# Mutations of a nanobody designed against a DUF5655 protein

The target was a DUF5655 domain-containing protein from Spirochaetia.

Target sequence, possibly a single domain: MDIQTFFASFPESYKIYLVVNEVIDALGPSVVQITTSQIRYTASHHFAYLWIPGRYQKGRVAPLVLSIPLPYVDATVEWKEVVEVSPKVFMHHKELWTSSDLDHRLVHILRSSYAQ

Starting nanobody, numbered sequentially along the chain: EVQLVESGGGLVQPGGSLRLSCAASGFTFSRYDMAWFRQAPGKEREFVAESDTDGDITYGASVVGRFTMSRDDSKNTVYLQMNSLRAEDTAVYYCAAEKDRPGYGGTDYWGQGTLVTVSS

Backbone model:
Amino acid sequence: MDIQTFFASFPESYKIYLVVNEVIDALGPSVVQITTSQIRYTASHHFAYLWIPGRYQKGRVAPLVLSIPLPYVDATVEWKEVVEVSPKVFMHHKELWTSSDLDHRLVHILRSSYAQ
Amino acid sequence: EVQLVESGGGLVQPGGSLRLSCAASGFTFSRYDMAWFRQAPGKEREFVAESDTDGDITYGASVVGRFTMSRDDSKNTVYLQMNSLRAEDTAVYYCAAEKDRPGYGGTDYWGQGTLVTVSS
Repeated sequence: MDIQTFFASFPESYKIYLVVNEVIDALGPSVVQITTSQIRYTASHHFAYLWIPGRYQKGRVAPLVLSIPLPYVDATVEWKEVVEVSPKVFMHHKELWTSSDLDHRLVHILRSSYAQ
Repeated sequence: EVQLVESGGGLVQPGGSLRLSCAASGFTFSRYDMAWFRQAPGKEREFVAESDTDGDITYGASVVGRFTMSRDDSKNTVYLQMNSLRAEDTAVYYCAAEKDRPGYGGTDYWGQGTLVTVSS
């Protein structure tokens, strides 16, 4: 699946994605994969995920979610949810209603995951 | 109990070939993306290749054209065929598994690794 197909029915999600993708690219080298369900960013590990809640949920939902795995629970960002998805892996979910929700605190956490 | 067991590592000369295997057990193999990572001494772990559940394969830039990943769901096994090996390919190679679903990220399981040494 390519980027255009992934976002075909979700133009608002795509606008936010463009900003997020630029920020992630600035962290350093990474491999981007488009899976059936999400965009996955990989360096020394899979360090960030983008997905579209509107594919799976009815009603008013955020256009995009950024999910960040960390080996600890972060308390500096107001997360929608933090889930232990496997031993010592805590997935942090942040709703992105606009690109401004990707603030400097969230970028710092992205950088921390990238460096893991 | 989940297990990912890598095998096939060893000593090989530059320009040579090796085939790595990763046998998986303890989870529904067909629902997991399977990946190879490697870590050389004193360096950060590096993405090598990943096969999704649809059979699409992505390669890291340093290995594209030289390494071929394959997946056999009937044997719960992934393979990494490494050709045209170079000294910089020397590393411990890790198999990893991750379930593909929205909001469920992070590598669920890691193998213990198999050592590949490329040396004259």

All structures and outcomes below were computed, and none was tested experimentally.

## 1. Tyr104Gly

Tyr104Gly, in CDR3 of the starting nanobody, raised predicted affinity. The tyrosine had rested against target Val85 and hydrogen-bonded to its backbone. Glycine instead made a backbone hydrogen bond to target Gln38, while binder Gly103 lost its bond to target His93. Removing the ring may have let the loop settle more comfortably. This design became the template, the best so far and the basis for further mutation.

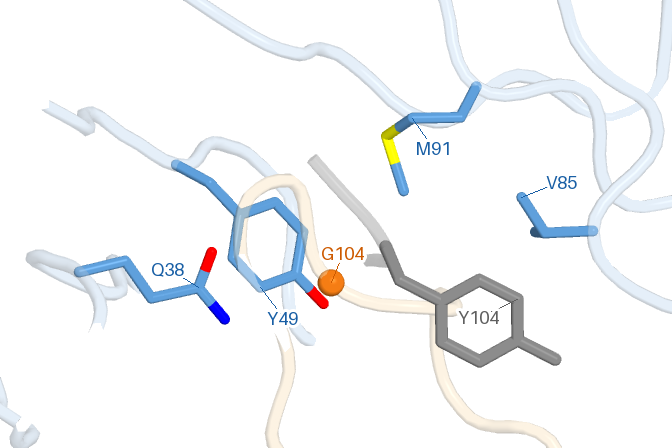
Tyr104Gly near target Gln38, Tyr49, Val85 and Met91, with the old side chain gray, the new one orange and target residues blue. Dashes in these pictures mark polar contacts in a single prediction; the text goes by what most predictions agree on, which may be fewer bonds.

## 2. Gly106Asp

Gly106Asp, also in CDR3, left computed binding about the same. Glycine had only grazed target Tyr49, Val89 and Met91, and aspartate lay just within reach of target Val85. The carboxylate was tolerated but found no bonding partner, and the template kept glycine.

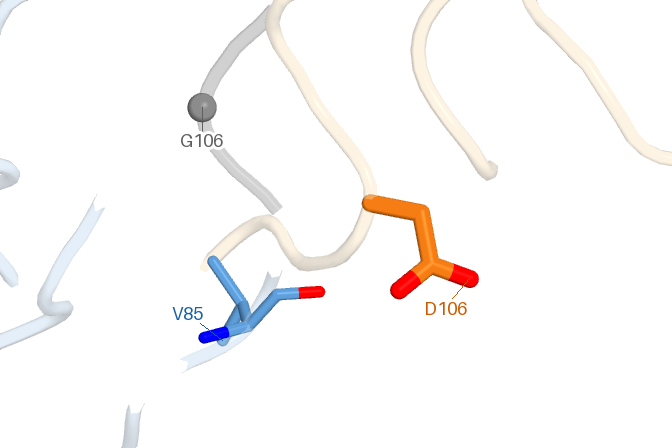
Gly106Asp beside target Val85, with the old binder overlaid on the new pose.

## 3. Thr58Asn

With Thr58Asn in CDR2, predicted affinity fell sharply. Threonine had packed against Gln33 on a target strand. Asparagine contacted target Val31 and Gln33 and hydrogen-bonded to Gln33 and the Val32 backbone. Binder Asp52, Asp56 and Asp100 also gained hydrogen bonds, but binder Glu50 lost its bond to Gln33. That loss may have mattered, although the contacts did not account for so large a drop.

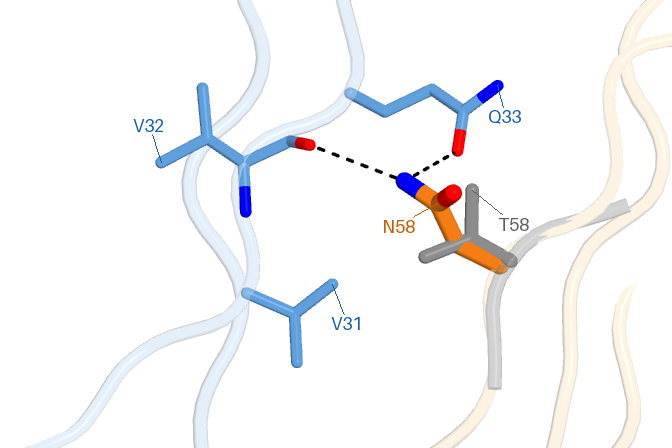
Thr58Asn with target Val31, Val32 and Gln33.

## 4. Glu98Tyr

The CDR3 mutation Glu98Tyr was expected to give a much weaker binder. Glutamate had formed a salt bridge with target Arg40, and had both hydrogen-bonded to and packed against target His46 and Tyr49. Tyrosine retained only the His46 interactions. New contacts from binder Asp100 to target Thr35 and Gln38 apparently could not make up for removing a negative charge beside the arginine.

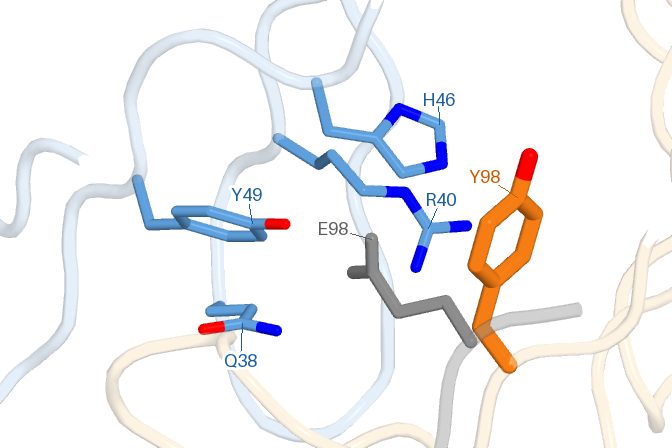
Glu98Tyr among target Gln38, Arg40, His46 and Tyr49.

## 5. Asp33Glu

Computed binding went down with Asp33Glu in CDR1. Both acids formed a salt bridge with target Arg40, but only aspartate also packed against it. Charge alone therefore seemed insufficient: the shorter side chain probably fitted the arginine more closely, and it stayed in the template.

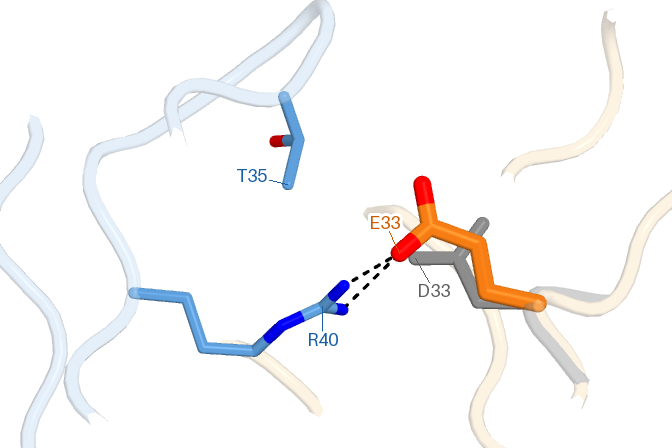
Asp33Glu near target Thr35 and Arg40.

## 6. Gly106Phe

The predicted effect of Gly106Phe was negative. Where glycine had made only glancing contacts, the ring lay against target Gln38. Binder Arg101 gained a backbone hydrogen bond to target Ser37, but binder Gly103 lost its backbone bond to Gln38 and binder Pro102 came away from target Trp51. The added bulk seemed to disturb the neighboring part of CDR3.

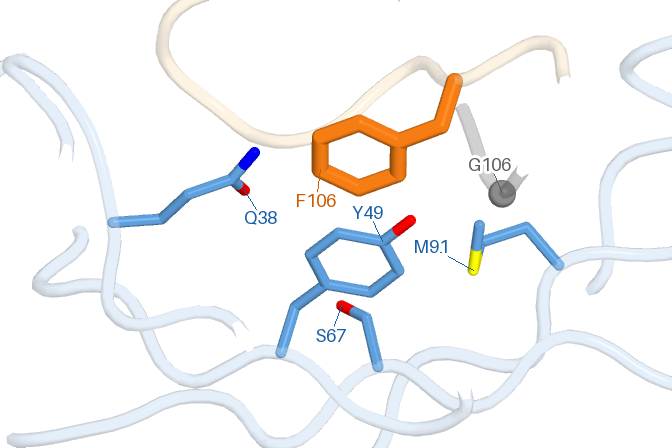
Gly106Phe with target Gln38, Tyr49, Ser67 and Met91, the old binder overlaid on the new pose.

## 7. Gly103Phe

The design carrying Gly103Phe in CDR3 ranked about level with the template. Glycine's backbone hydrogen bond to target Gln38 gave way to packing of the ring against target Trp51 and Tyr56. Binder Thr58, Arg101 and Asp108 gained hydrogen bonds, while binder Pro102 lost its packing against target Ser37 and Trp51, as did binder Asp33 against target Arg40. Gains and losses appeared to cancel, and glycine was retained.

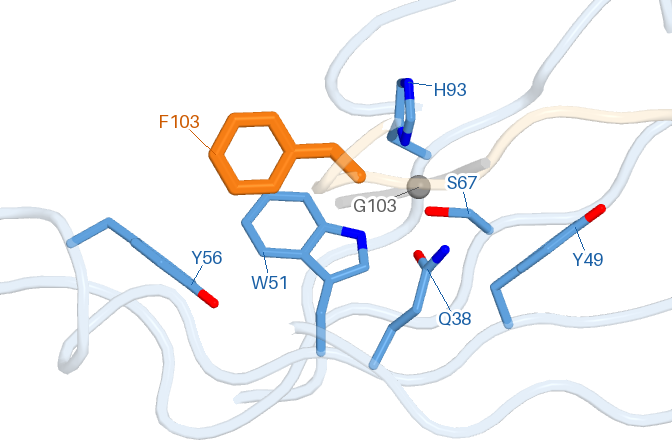
Gly103Phe among target Gln38, Tyr49, Trp51, Tyr56, Ser67 and His93.

## 8. Gly106Val

Gly106Val lowered predicted affinity. Valine exchanged glycine's faint contacts for an equally faint one with target Val85, and binder Asp100 gained a hydrogen bond to target Thr35. These changes did not explain the decline. Since aspartate had been tolerated here, valine's branching next to the backbone may have suited the loop poorly.

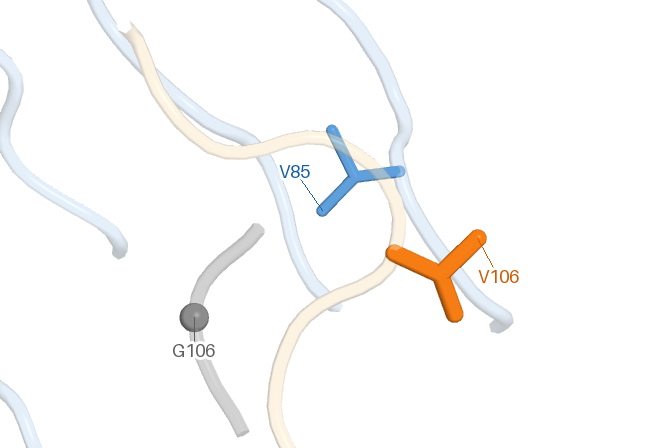
Gly106Val beside target Val85, with the old binder superimposed on the new pose.

## 9. Glu50Arg

The Glu50Arg design, mutated in CDR2, ranked far lower than the template. Glutamate had formed a salt bridge with target Arg40, hydrogen-bonded to target Gln33 and His46, and packed against Gln33. The mutant could not be placed reliably on the target, so its contacts were unknown. A long, positive side chain facing Arg40 would plausibly turn attraction into repulsion.

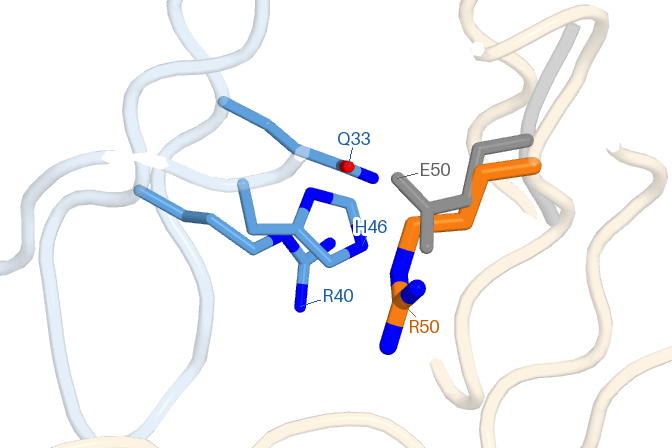
Glu50Arg with target Gln33, Arg40 and His46.

## 10. Glu98Leu

Computed binding dropped steeply with Glu98Leu. Leucine packed against target Arg40, His46 and Tyr49 but could form neither glutamate's salt bridge nor its hydrogen bonds. Binder Glu50 gained packing against His46, and binder Asp100 gained contacts with target Thr35. Together with the tyrosine result, this suggested that the site needed a carboxylate, and that simply filling the space was not enough.

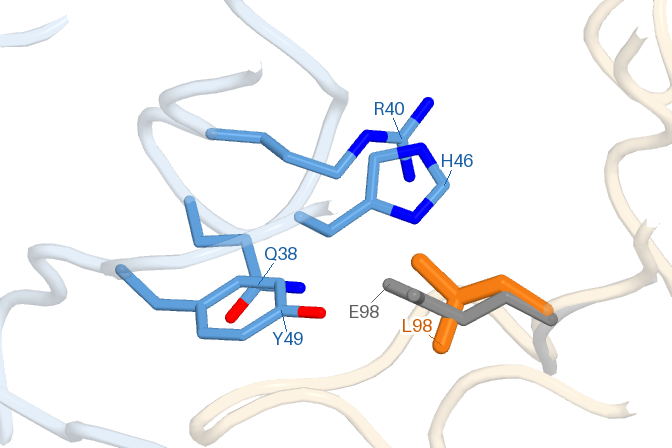
Glu98Leu among target Gln38, Arg40, His46 and Tyr49.

## 11. Gly104Phe

Gly104Phe had a strongly negative predicted effect. Phenylalanine kept the backbone hydrogen bond to target Gln38 and added packing against target Val85. Binder Phe37 and Asp100 also gained contacts, with target His46 and Thr35 respectively, so lost contacts offered no explanation. Both aromatic residues at this position ranked below glycine, suggesting that the loop needed either little bulk or a backbone shape that glycine adopts more easily.

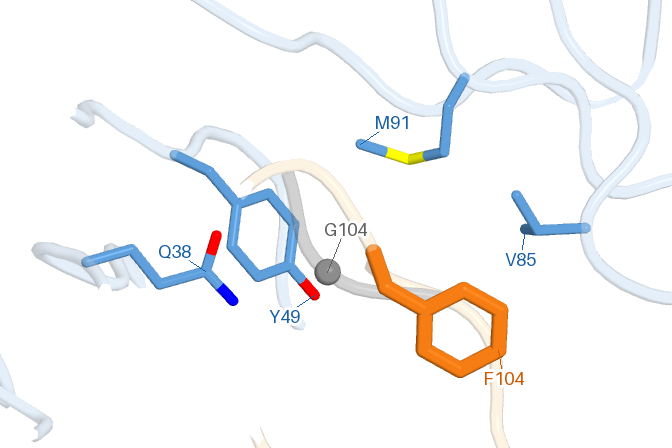
Gly104Phe near target Gln38, Tyr49, Val85 and Met91.

## 12. Asp108Val

Asp108Val, near the end of CDR3, was expected to give a stronger binder. Aspartate had only brushed target Val85 and Ser86, and valine only Ser86, so the contacts themselves revealed little. The benefit may have come from removing an unpaired charge, which is costly to take out of water, from beside this uncharged stretch of strand. The design became the new template.

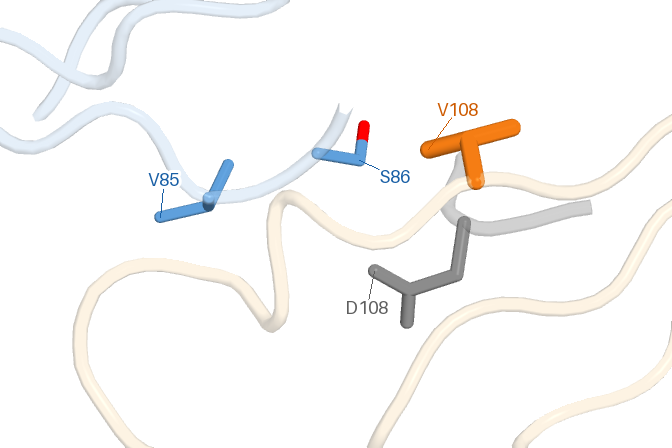
Asp108Val beside target Val85 and Ser86.

## 13. Gly106Tyr

Predicted affinity fell a long way with Gly106Tyr. In the current template, glycine made marginal contact with target Val85, Ser86 and Met91. No dependable pose emerged for the mutant. The result agreed with the phenylalanine design in suggesting too little room for a ring at this point in the loop.

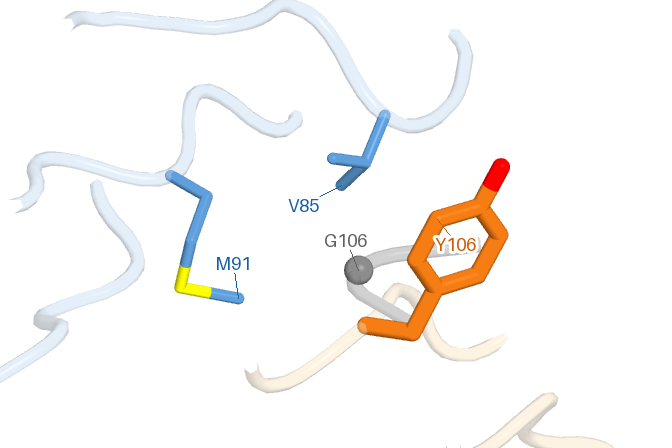
Gly106Tyr near target Val85 and Met91.

## 14. Thr58Ala

Thr58Ala ranked lower than the template. Alanine still packed against target Gln33, as threonine had, but binder Glu50 lost its hydrogen bond to that residue. The same bond had disappeared with asparagine, so threonine may have helped to hold Gln33 where Glu50 could reach it.

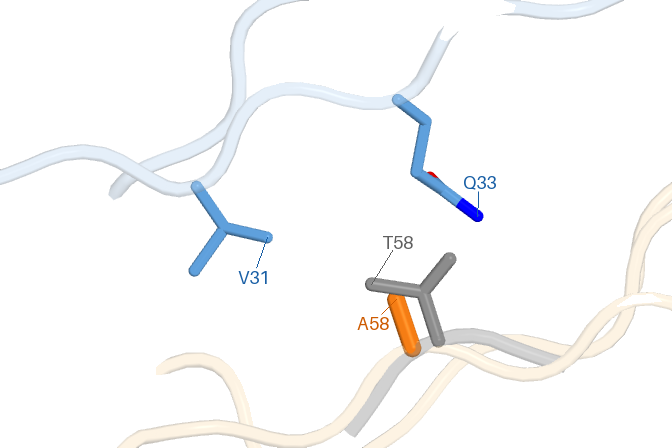
Thr58Ala with target Val31 and Gln33.

## 15. Val108Ala

Val108Ala had an essentially neutral predicted effect. Both side chains were only just in touch with target Ser86. Binder Gly106 and Thr107 gained hydrogen bonds to target Tyr49 and the His46 backbone, respectively. Meanwhile, binder Asp54 lost its bond to target Thr36, and binder Pro102 its packing against target Ser37 and Trp51. Valine was kept, though its exact size seemed unimportant.

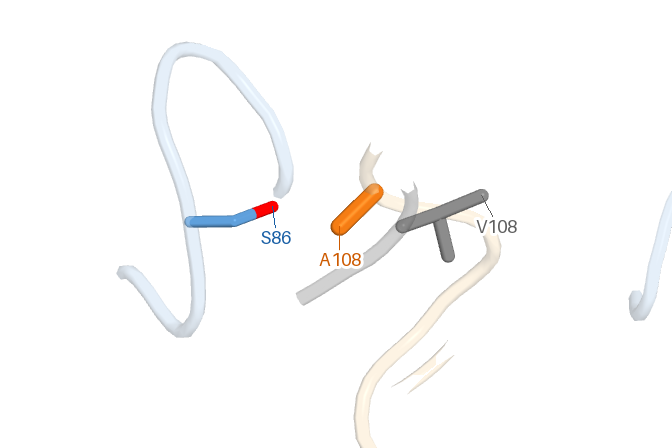
Val108Ala beside target Ser86.

## 16. Val108Leu

Computed binding also held steady with Val108Leu. The longer side chain reached toward target His46 as well as Ser86, but met both only lightly. Alanine, valine and leucine thus performed alike, supporting the idea that the earlier gain came from removing aspartate rather than from a particular fit. The template was unchanged.

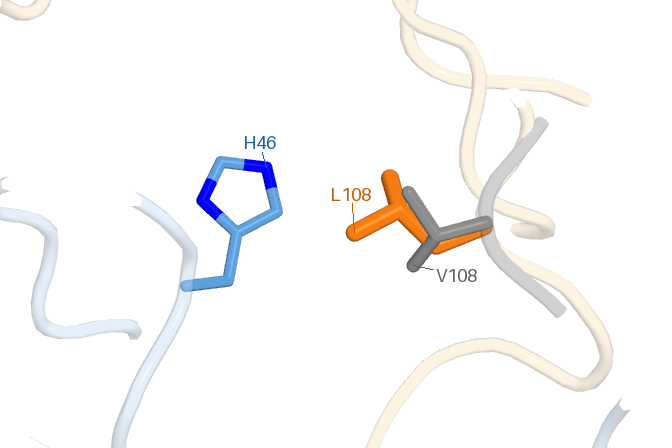
Val108Leu near target His46.

## 17. Asp100Pro

With Asp100Pro in CDR3, computed binding went down. Aspartate had been in slight contact with target Ser37, whereas proline made no persistent target contact. Binder Gly103 gained a backbone hydrogen bond to target His93, but binder Pro102 lost its packing against target Trp51 and Tyr56, and binder Asp54 its bond to target Thr36. Proline restricts the backbone and may have pulled the loop away from the aromatic pair.

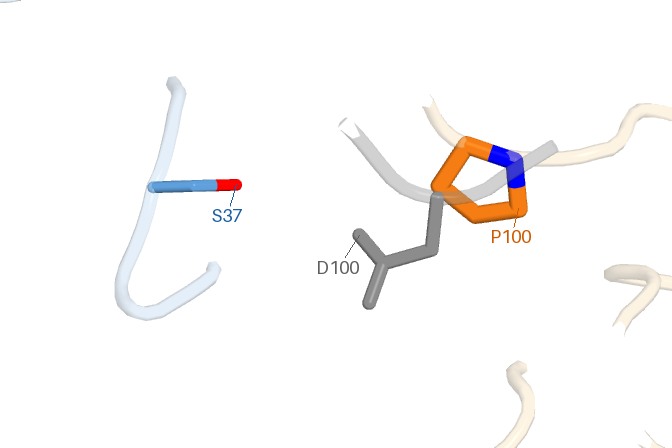
Asp100Pro beside target Ser37.

## 18. Thr107Leu

Predicted affinity rose with Thr107Leu in CDR3. Threonine had hydrogen-bonded to the backbone of target Val85 and packed against target Ser86. Leucine lay against target His46 instead, and neighboring binder Val108 now packed against target Val85, Ser86 and Val89. This largely nonpolar packing apparently outweighed the loss of threonine's hydrogen bond and of that between binder Asp54 and target Thr36. The mutation was carried forward.

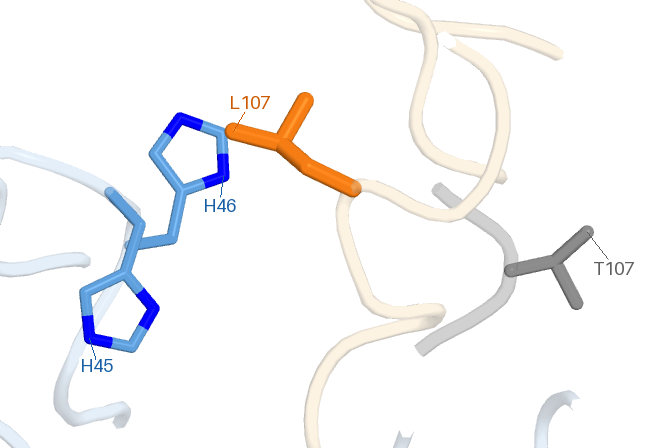
Thr107Leu with target His45 and His46, the old binder overlaid on the new pose.

## The final design and what the predictions favored

The best design combined Tyr104Gly, Asp108Val and Thr107Leu. It ranked far higher than the starting nanobody, and its interface was modelled with confidence.

Final sequence: EVQLVESGGGLVQPGGSLRLSCAASGFTFSRYDMAWFRQAPGKEREFVAESDTDGDITYGASVVGRFTMSRDDSKNTVYLQMNSLRAEDTAVYYCAAEKDRPGGGGLVYWGQGTLVTVSS

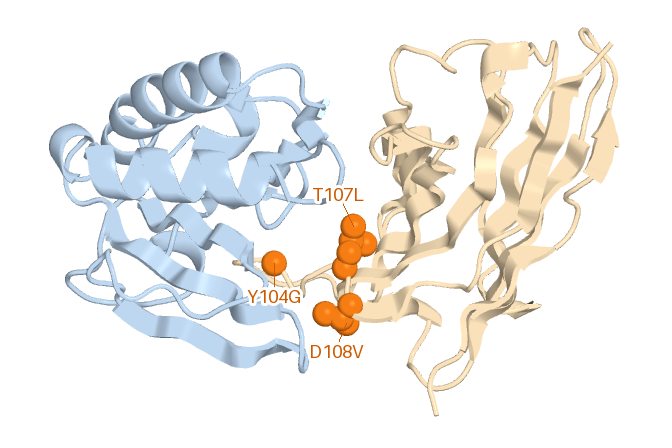
The final complex, with the target pale blue, the binder pale orange and side chains that differ from the start shown as orange spheres.

Above all, the predictions favored acidic side chains around target Arg40. Binder Asp33, Glu50 and Glu98 each formed a salt bridge with it, and the glutamates extended the network to target Gln33, His46 and Tyr49. Binder Thr58, against Gln33, ranked above both of its replacements. Framework Phe37, Arg45 and Phe47 together covered target Val31, Thr42, Ser44 and His45, but were never varied.

In CDR3, the preferred arrangement had the backbone of binder Arg101, Gly103 and Gly104 bonded to target Gln38, with Pro102 against target Ser37, Trp51 and Tyr56. Glycine was favored at binder position 104 and unsurpassed at 106, while 103 tolerated a ring. Nonpolar side chains suited the end of the loop, with Leu107 on target His46 and Val108 on target Val85, Ser86 and Val89.

The predictions argued against removing or reversing the negative charges facing Arg40, lengthening Asp33, or placing proline at binder position 100, aromatic rings at 104 or 106, valine at 106 or aspartate at 108. Additional contacts were no guarantee of higher predicted affinity.